Client: The target is the THUMP domain of ribosomal RNA large subunit methyltransferase K/L from Psychromonas ingrahamii.

Target sequence: QGYKVCLWSRFASRVLLKLSEFKVLDSMDLYLGCSNIPWETHFDVDKTFSIDFSGTNDEIRNTQFGALKIKDAIVDRFRKHFDERPNVQKRDADIRFNGRLWKDKATIYLDL

Starting minibinder: QSAEELDRLGRNNYDQLFAILNSEAEDADSEEALRKIARMRELLQQFNTEFVAGNYREAKSFLRELADAFEDYSDDSGDTVRFIRAFIAQ

The two are predicted to dock like this:
């Protein structure tokens, strides 16, 4: 049973839905690219969210810095459309997003 | 290598760490977290003061304290702690 559970966990532990991808050289590119994602179609403002970010380049040199730019894009979009923001919850968030930066391309995923 | 290259690296690292601390303060959910963030901001400022003055040994000392403070603050800071410690090693 432990073997069977571990095997299926590897298959099902990471189901990622691609939401967008775009060219990113600096932090403004990441923010603006993410600002175009209709985040509000994926979750309600009363839900909590988290962001995992991987990858760096010459301008975005820390993954926490990359993650915070995606957070800003989400929060600012909710404020613009609904005049309120969703809260970040780093553990057991209601919805999880992933960002990956590779060869100056960011790909944004919803983690299902 | 050159003083100009070290200055550029120091400014870039300062800006990204500063932004991270501001973001953490926006999302902080306790007075303890806010106090830890305030201490980290102070350490980052002390690093900047010494770095701009060319006091690199003292600046590295503040970066060590800052890395330790990030590690104490959150398990999620691992990449930032490694980032700071890699800079110290140069």
């Amino acid at each position: 049973q432990g073997y069977k559970v571990c095997l299926w966990s590897r298959f099902a532990s990471r189901v990622l839905l691609k939401l967008s991808e775009f060219k990113v050289l600096d932090s403004m590119d990441l923010y603006l690219g993410c600002s175009n994602i209709p985040w509000e179609t994926h979750f309600d403002v009363d839900k909590t969210f988290s962001i995992d970010f991987s990858g760096t380049n010459d301008e975005i040199r820390n993954t926490q810095f990359g993650a915070l730019k995606i957070k800003d894009a989400i929060v600012d979009r909710f404020r613009k459309h609904f005049d309120e923001r969703p809260n970040v919850q780093k553990r057991d968030a209601d919805i999880r997003f992933n960002g990956r930066l590779w060869k100056d391309k960011a790909t944004i995923y919803l983690d299902l | 290598q050159s003083a100009e290259e070290l200055d550029r690296l120091g400014r870039n690292n300062y800006d990204q760490l500063f932004a991270i601390l501001n973001s953490e303060a926006e999302d902080a959910d306790s007075e303890e977290a806010l106090r830890k963030i305030a201490r980290m901001r102070e350490l980052l400022q002390q690093f900047n003061t010494e770095f701009v003055a060319g006091n690199y040994r003292e600046a590295k000392s503040f970066l060590r304290e800052l890395a330790d403070a990030f590690e104490d603050y959150s398990d999620d800071s691992g990449d930032t702690v490694r980032f700071i410690r890699a800079f110290i090693a140069q």

Consultant: All the structures and outcomes here are computed predictions, and none has been checked by experiment.

Client: In the binder, loop residue Ser77 grazes target Gln64, and Phe83 in helix 4 rests against target Arg61. Would a variant with p.Ser77Met and p.Phe83Trp bind less well than the starting design?

Consultant: No, it is predicted to bind slightly better, and it becomes the template for further mutations. Met77 lies against target Gln64, while Trp83 covers target Arg61 and Asn62. Backbone hydrogen bonds also appear from binder Asp76 and Thr80 to target Gln64, and from binder Ser23 to target Lys71. The larger side chains may fill out the interface, though neither can be credited alone.

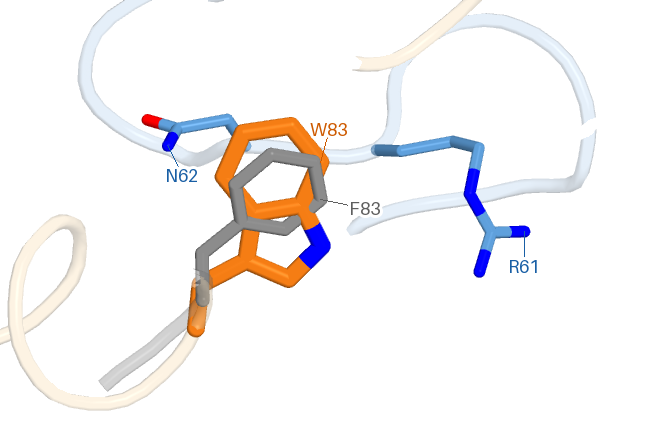
The p.Phe83Trp mutation beside target Arg61 and Asn62, with the old side chain gray, the new one orange and target residues blue. These views use one predicted model apiece and draw its polar contacts as dashes; a bond that most other predictions lack is treated as absent in the text.

Client: Binder Asn13 in helix 1 only skims target Arg61, which Trp83 contacts along with target Asn62. Does combining p.Asn13Gln with p.Trp83Phe improve affinity?

Consultant: No, predicted affinity is steady, and the template stays. Gln13 finds no lasting partner, and Phe83 reaches both residues that tryptophan does, suggesting that either ring can serve. Small gains and losses of contact elsewhere may cancel out.

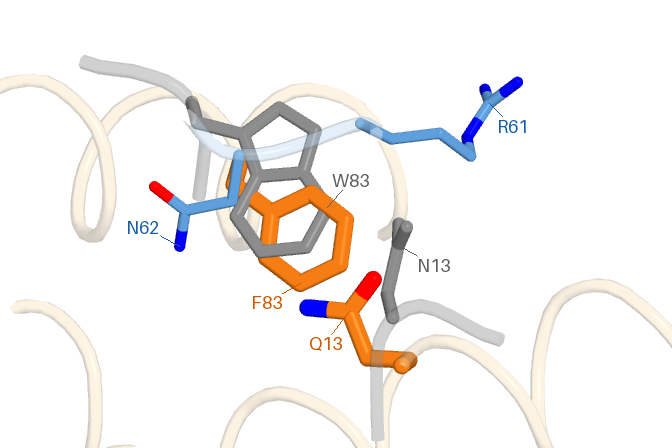
The p.Trp83Phe and p.Asn13Gln mutations, with target Arg61 and Asn62.

Client: In helix 1, binder Asn12 brushes target Glu59 and Arg61, while Asp27 forms salt bridges with target Lys71 and Arg85 and touches Val88. True or false: p.Asn12Gln with p.Asp27Glu would cost some binding.

Consultant: False; predicted binding gains slightly, and both mutations join the template. Gln12 hydrogen-bonds to the backbone of target Asp58 and leans on Arg61, while Glu27 keeps both salt bridges. Glutamine's extra reach is a plausible reason, but this pair does not isolate it.

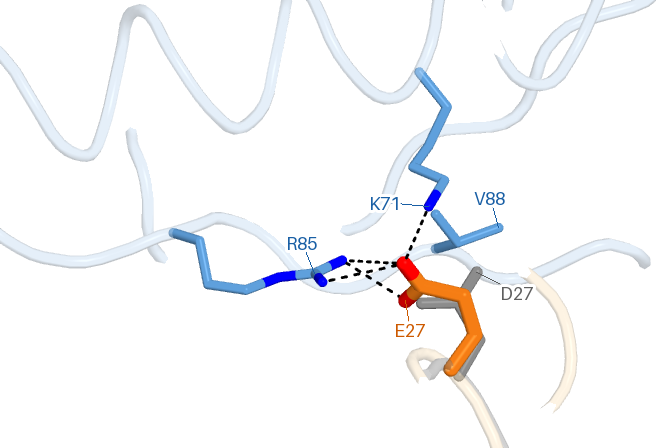
The p.Asp27Glu mutation, with target Lys71, Arg85 and Val88.

Client: Binder Leu6 and Asp15 in helix 1 have no stable hold on the target, and loop residue Asp75 only just reaches target Arg91. How do p.Leu6Tyr, p.Asp15Glu and p.Asp75Glu together affect the thermodynamic favourability of binding?

Consultant: It goes up in the predictions, and all three are carried forward. Glu75 makes a salt bridge with target Arg91, probably because the added methylene brings its carboxylate within range. Tyr6 and Glu15 remain off the interface, although they could contribute indirectly.

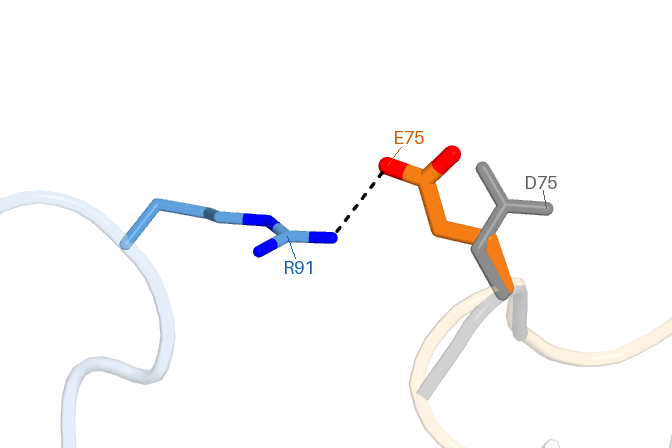
The p.Asp75Glu mutation, with target Arg91.

Client: Neither binder Ala3 in helix 1 nor Gln46 in helix 2 engages the target. Is the variant with p.Ala3Pro and p.Gln46Ser a gain or a loss, in your view?

Consultant: Seemingly neither; predicted binding is a wash, so the template is unchanged. The new residues also stay clear of the target. A salt bridge from binder Asp76 to target Arg91 disappears at no evident cost.

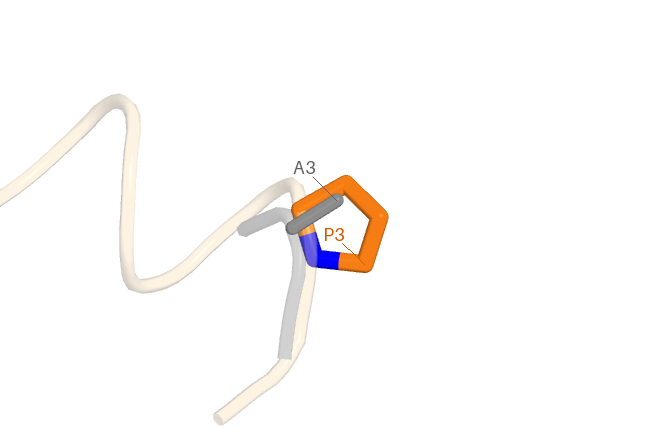
The p.Ala3Pro mutation, with no target residue near enough to draw.

Client: Binder Leu9 in helix 1 lightly touches target Arg61, and Asp79 in helix 4 hydrogen-bonds to target Thr63. Would the variant with p.Leu9Trp and p.Asp79Lys bind less well than the template?

Consultant: Yes, it is expected to bind far less well and is dropped. Trp9 has no consistent contact. Lys79 leaves target Thr63 for a salt bridge with target Asp52 and a hydrogen bond to the Phe53 backbone, while binder Gln12 loses its hold on target Asp58 and Arg61. Either the charge reversal or the bulky ring may upset the fit, and a new salt bridge does not guarantee a gain.

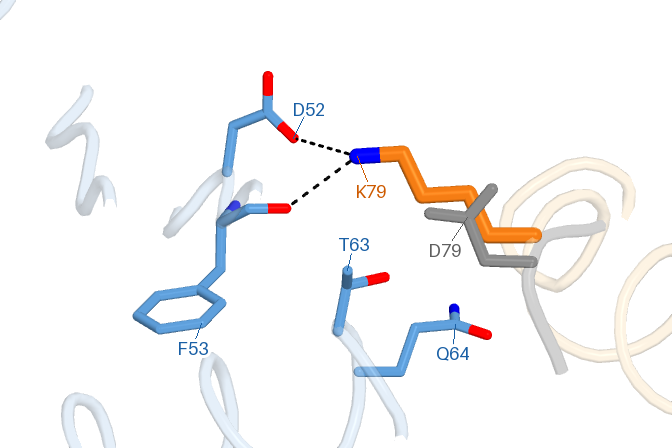
The p.Asp79Lys mutation, with target Asp52, Phe53, Thr63 and Gln64.

Client: Take the same binder residues, Leu9 near target Arg61 and Asp79 bonded to target Thr63. Does p.Leu9Phe with p.Asp79Asn improve affinity?

Consultant: No, computed affinity drops slightly, and neither is kept. Phe9 makes no stable contact, and binder Gln12 again loses its bond to target Asp58, but Asn79 preserves the bond to target Thr63. That could explain the milder loss, as could the smaller ring at position 9.

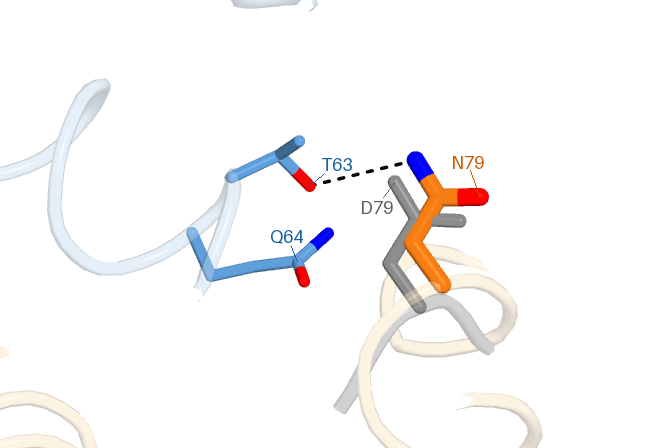
The p.Asp79Asn mutation, with target Thr63 and Gln64.

Client: Binder Gln16 in helix 1 hydrogen-bonds to the target's loop backbone at Glu59 and Arg61 and sits against its Phe65. Binder Asp79 still holds target Thr63. True or false: p.Gln16Tyr with p.Asp79Ser would cost some binding.

Consultant: True, a great deal of predicted binding is lost, so the template stands. Yet Tyr16 keeps those contacts and adds others with target Arg61 and Asn62, and Ser79 still bonds to target Thr63, so their own contacts don't explain it. The ring may displace its neighbours, since binder Gln12 loses target Asp58 and Arg61, and binder Ile20 loses target Asn62.

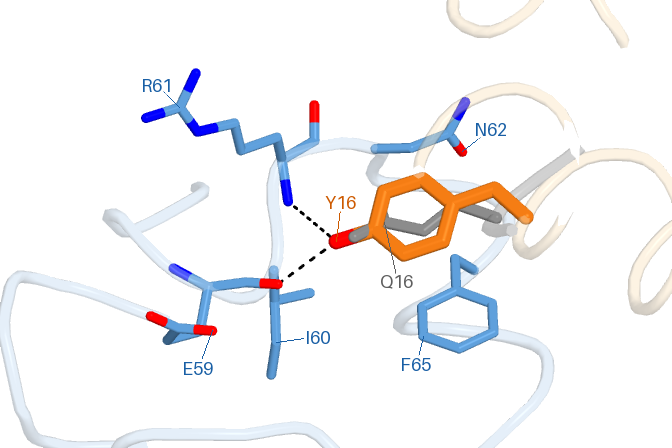
The p.Gln16Tyr mutation, with target Glu59, Ile60, Arg61, Asn62 and Phe65.

Client: Binder Glu26 in helix 1 pairs with target Lys71 but lies near the like charge of target Asp72. Binder Glu75 pairs with target Arg91. How do p.Glu26Lys and p.Glu75Asp affect the favourability of binding?

Consultant: It is predicted to go down, and the template keeps both glutamates. Lys26 finds no partner, not even target Asp72, and the shorter Asp75 scarcely reaches target Arg91. The lost salt bridges are the likely cause, in unknown proportions.

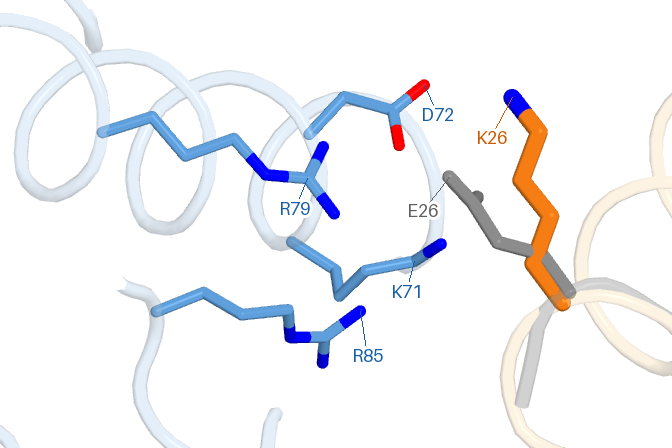
The p.Glu26Lys mutation, with target Lys71, Asp72, Arg79 and Arg85.

Client: Binder Ala19 in helix 1 nestles against target Phe65, and Glu26 has its bridge to target Lys71. Is p.Ala19Tyr with p.Glu26Trp a gain or a loss?

Consultant: Seemingly a large loss in modelled binding, and the variant is set aside. Tyr19 touches target Phe65, Leu68 and Lys69 and hydrogen-bonds to Asp72, while Trp26 holds nothing. Binder Ile20 comes away from target Asn62, Gln64 and Phe65. I suspect that the tyrosine props the helices apart, compounding the loss of the salt bridge.

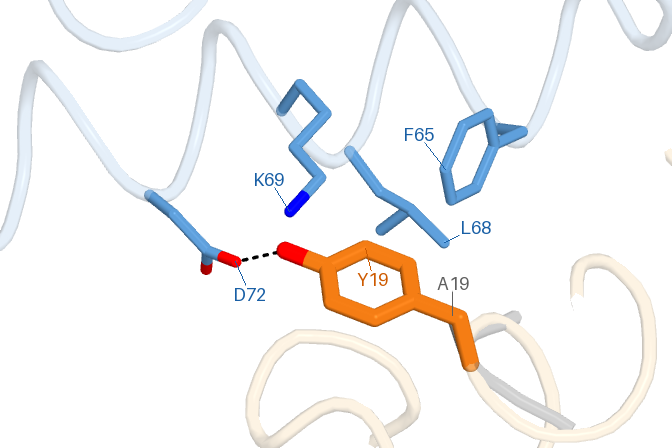
The p.Ala19Tyr mutation, with target Phe65, Leu68, Lys69 and Asp72.

Client: Binder Glu27 bridges to target Lys71 and Arg85 and touches Val88, while binder Trp83 covers target Arg61 and Asn62. Would reverting both, with p.Glu27Asp and p.Trp83Phe, make the design bind less well?

Consultant: No, it is predicted to bind about as well, and the template remains. Asp27 makes the same salt bridges, and Phe83 meets the same partners as tryptophan. Negative charge at 27 and an aromatic ring at 83 seem sufficient in either size.

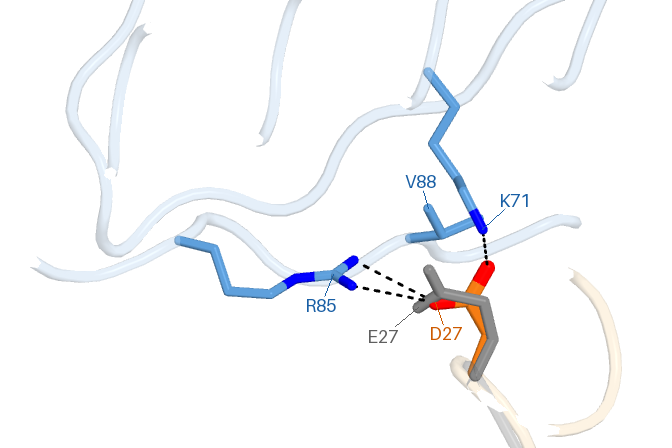
The p.Glu27Asp mutation, with target Lys71, Arg85 and Val88.

Client: In this template, neither Asn13 nor Glu31, which is in helix 2, keeps contact with the target. Does p.Asn13Gln with p.Glu31Pro improve affinity?

Consultant: Yes, predicted affinity improves, and this variant becomes the template. Neither new residue engages the target, so contacts offer no explanation. Proline near the start of a helix can steady a fold, and Gln13 brings no gain when paired with Phe83. That hints at Pro31 without isolating it.

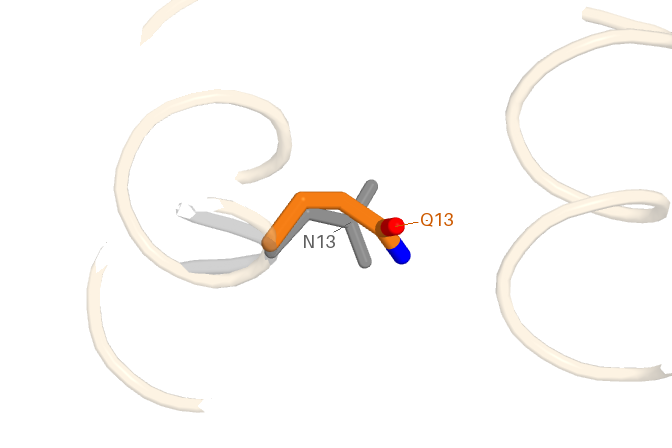
The p.Asn13Gln mutation, with no target residue near enough to draw.

Client: Binder Gln16 now bonds to the backbone of target Glu59, Arg61 and Asn62. Along the same helix, binder Ser23 touches target Leu68 and hydrogen-bonds to Lys71. True or false: p.Gln16Leu with p.Ser23Tyr would cost some binding.

Consultant: True; predicted binding falls sharply, and the variant is discarded. It cannot be placed reliably on the target, so its contacts are unknown. Leucine's side chain cannot form hydrogen bonds, and tyrosine may be too large for the serine's space; either could be responsible.

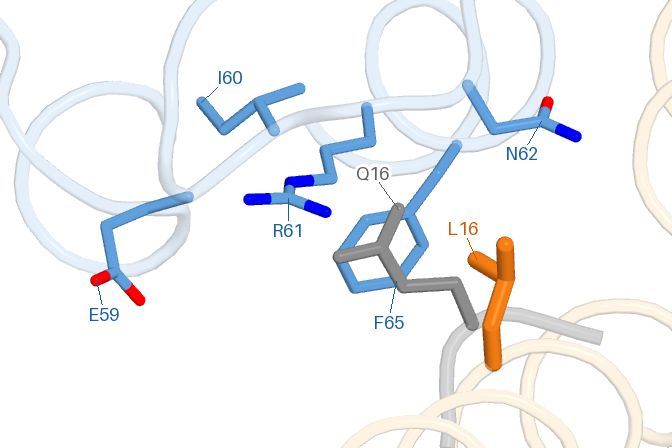
The p.Gln16Leu mutation, with target Glu59, Ile60, Arg61, Asn62 and Phe65.

Client: Binder Glu24 in helix 1 forms a salt bridge with target Lys90, and Thr80 in helix 4 hydrogen-bonds to target Asn62 and Gln64. How do p.Glu24Tyr and p.Thr80Val affect the favourability of binding?

Consultant: It goes down slightly in the predictions, so the template holds. Tyr24 trades the salt bridge for a hydrogen bond to target Gln64. Val80 still touches target Asn62 and Gln64 but lacks threonine's hydroxyl. Binder Glu27 switches from target Arg85 to Lys90, and binder Arg8 pairs with target Glu59, which may cushion the loss.

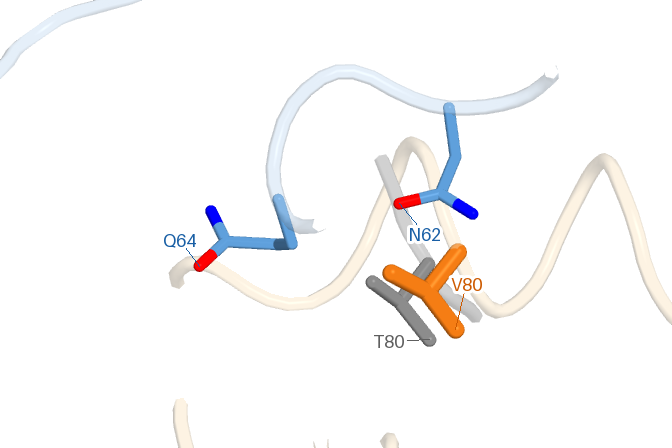
The p.Thr80Val mutation, with target Asn62 and Gln64.

Client: Which design is best overall?

Consultant: The current template, carrying p.Leu6Tyr, p.Asn12Gln, p.Asn13Gln, p.Asp15Glu, p.Asp27Glu, p.Glu31Pro, p.Asp75Glu, p.Ser77Met and p.Phe83Trp. It is predicted to bind far better than the starting design, with a confidently modelled interface.

Its sequence: QSAEEYDRLGRQQYEQLFAILNSEAEEADSPEALRKIARMRELLQQFNTEFVAGNYREAKSFLRELADAFEDYSEDMGDTVRWIRAFIAQ

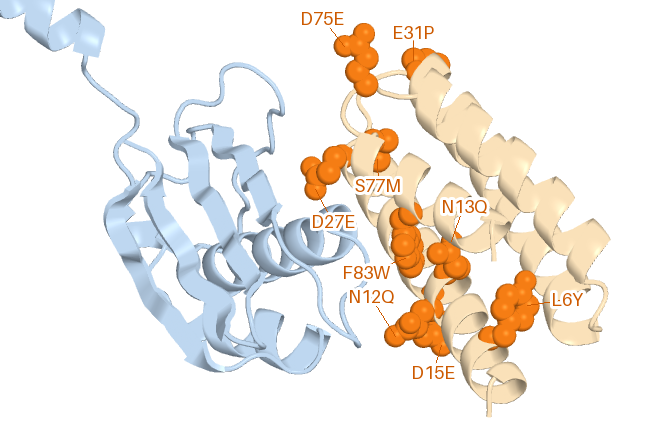
The whole final complex, with the target pale blue, the binder pale orange and side chains that differ from the start as orange spheres.

Client: What does this target want from a binder?

Consultant: Along helix 1, the predictions favor glutamines at 12 and 16 to hydrogen-bond to the target's loop backbone between Asp58 and Asn62. They favor small residues at 19 and 23, with Ile20 between them, against the target helix bearing Phe65 and Leu68. Acids at 24, 26 and 27 match target Lys71, Arg79, Arg85 and Lys90, and either acid serves at 27.

They also favor an acidic binder loop near target Arg91, with glutamate at 75, although Asp76 holds that salt bridge in the final model. Binder Met77, the hydrogen-bonding Asp79 and Thr80, and an aromatic ring at 83 cover target Arg61 through Gln64. Gln13 and Pro31 are favored as a pair, without direct contact.

Because the mutations come in groups, blame for any one is an inference. Still, the predictions argue against bulky rings at 9, 16, 19 and 23, leucine at 16, lysine at 79 and giving up the acid at 26, even when a replacement makes new contacts of its own.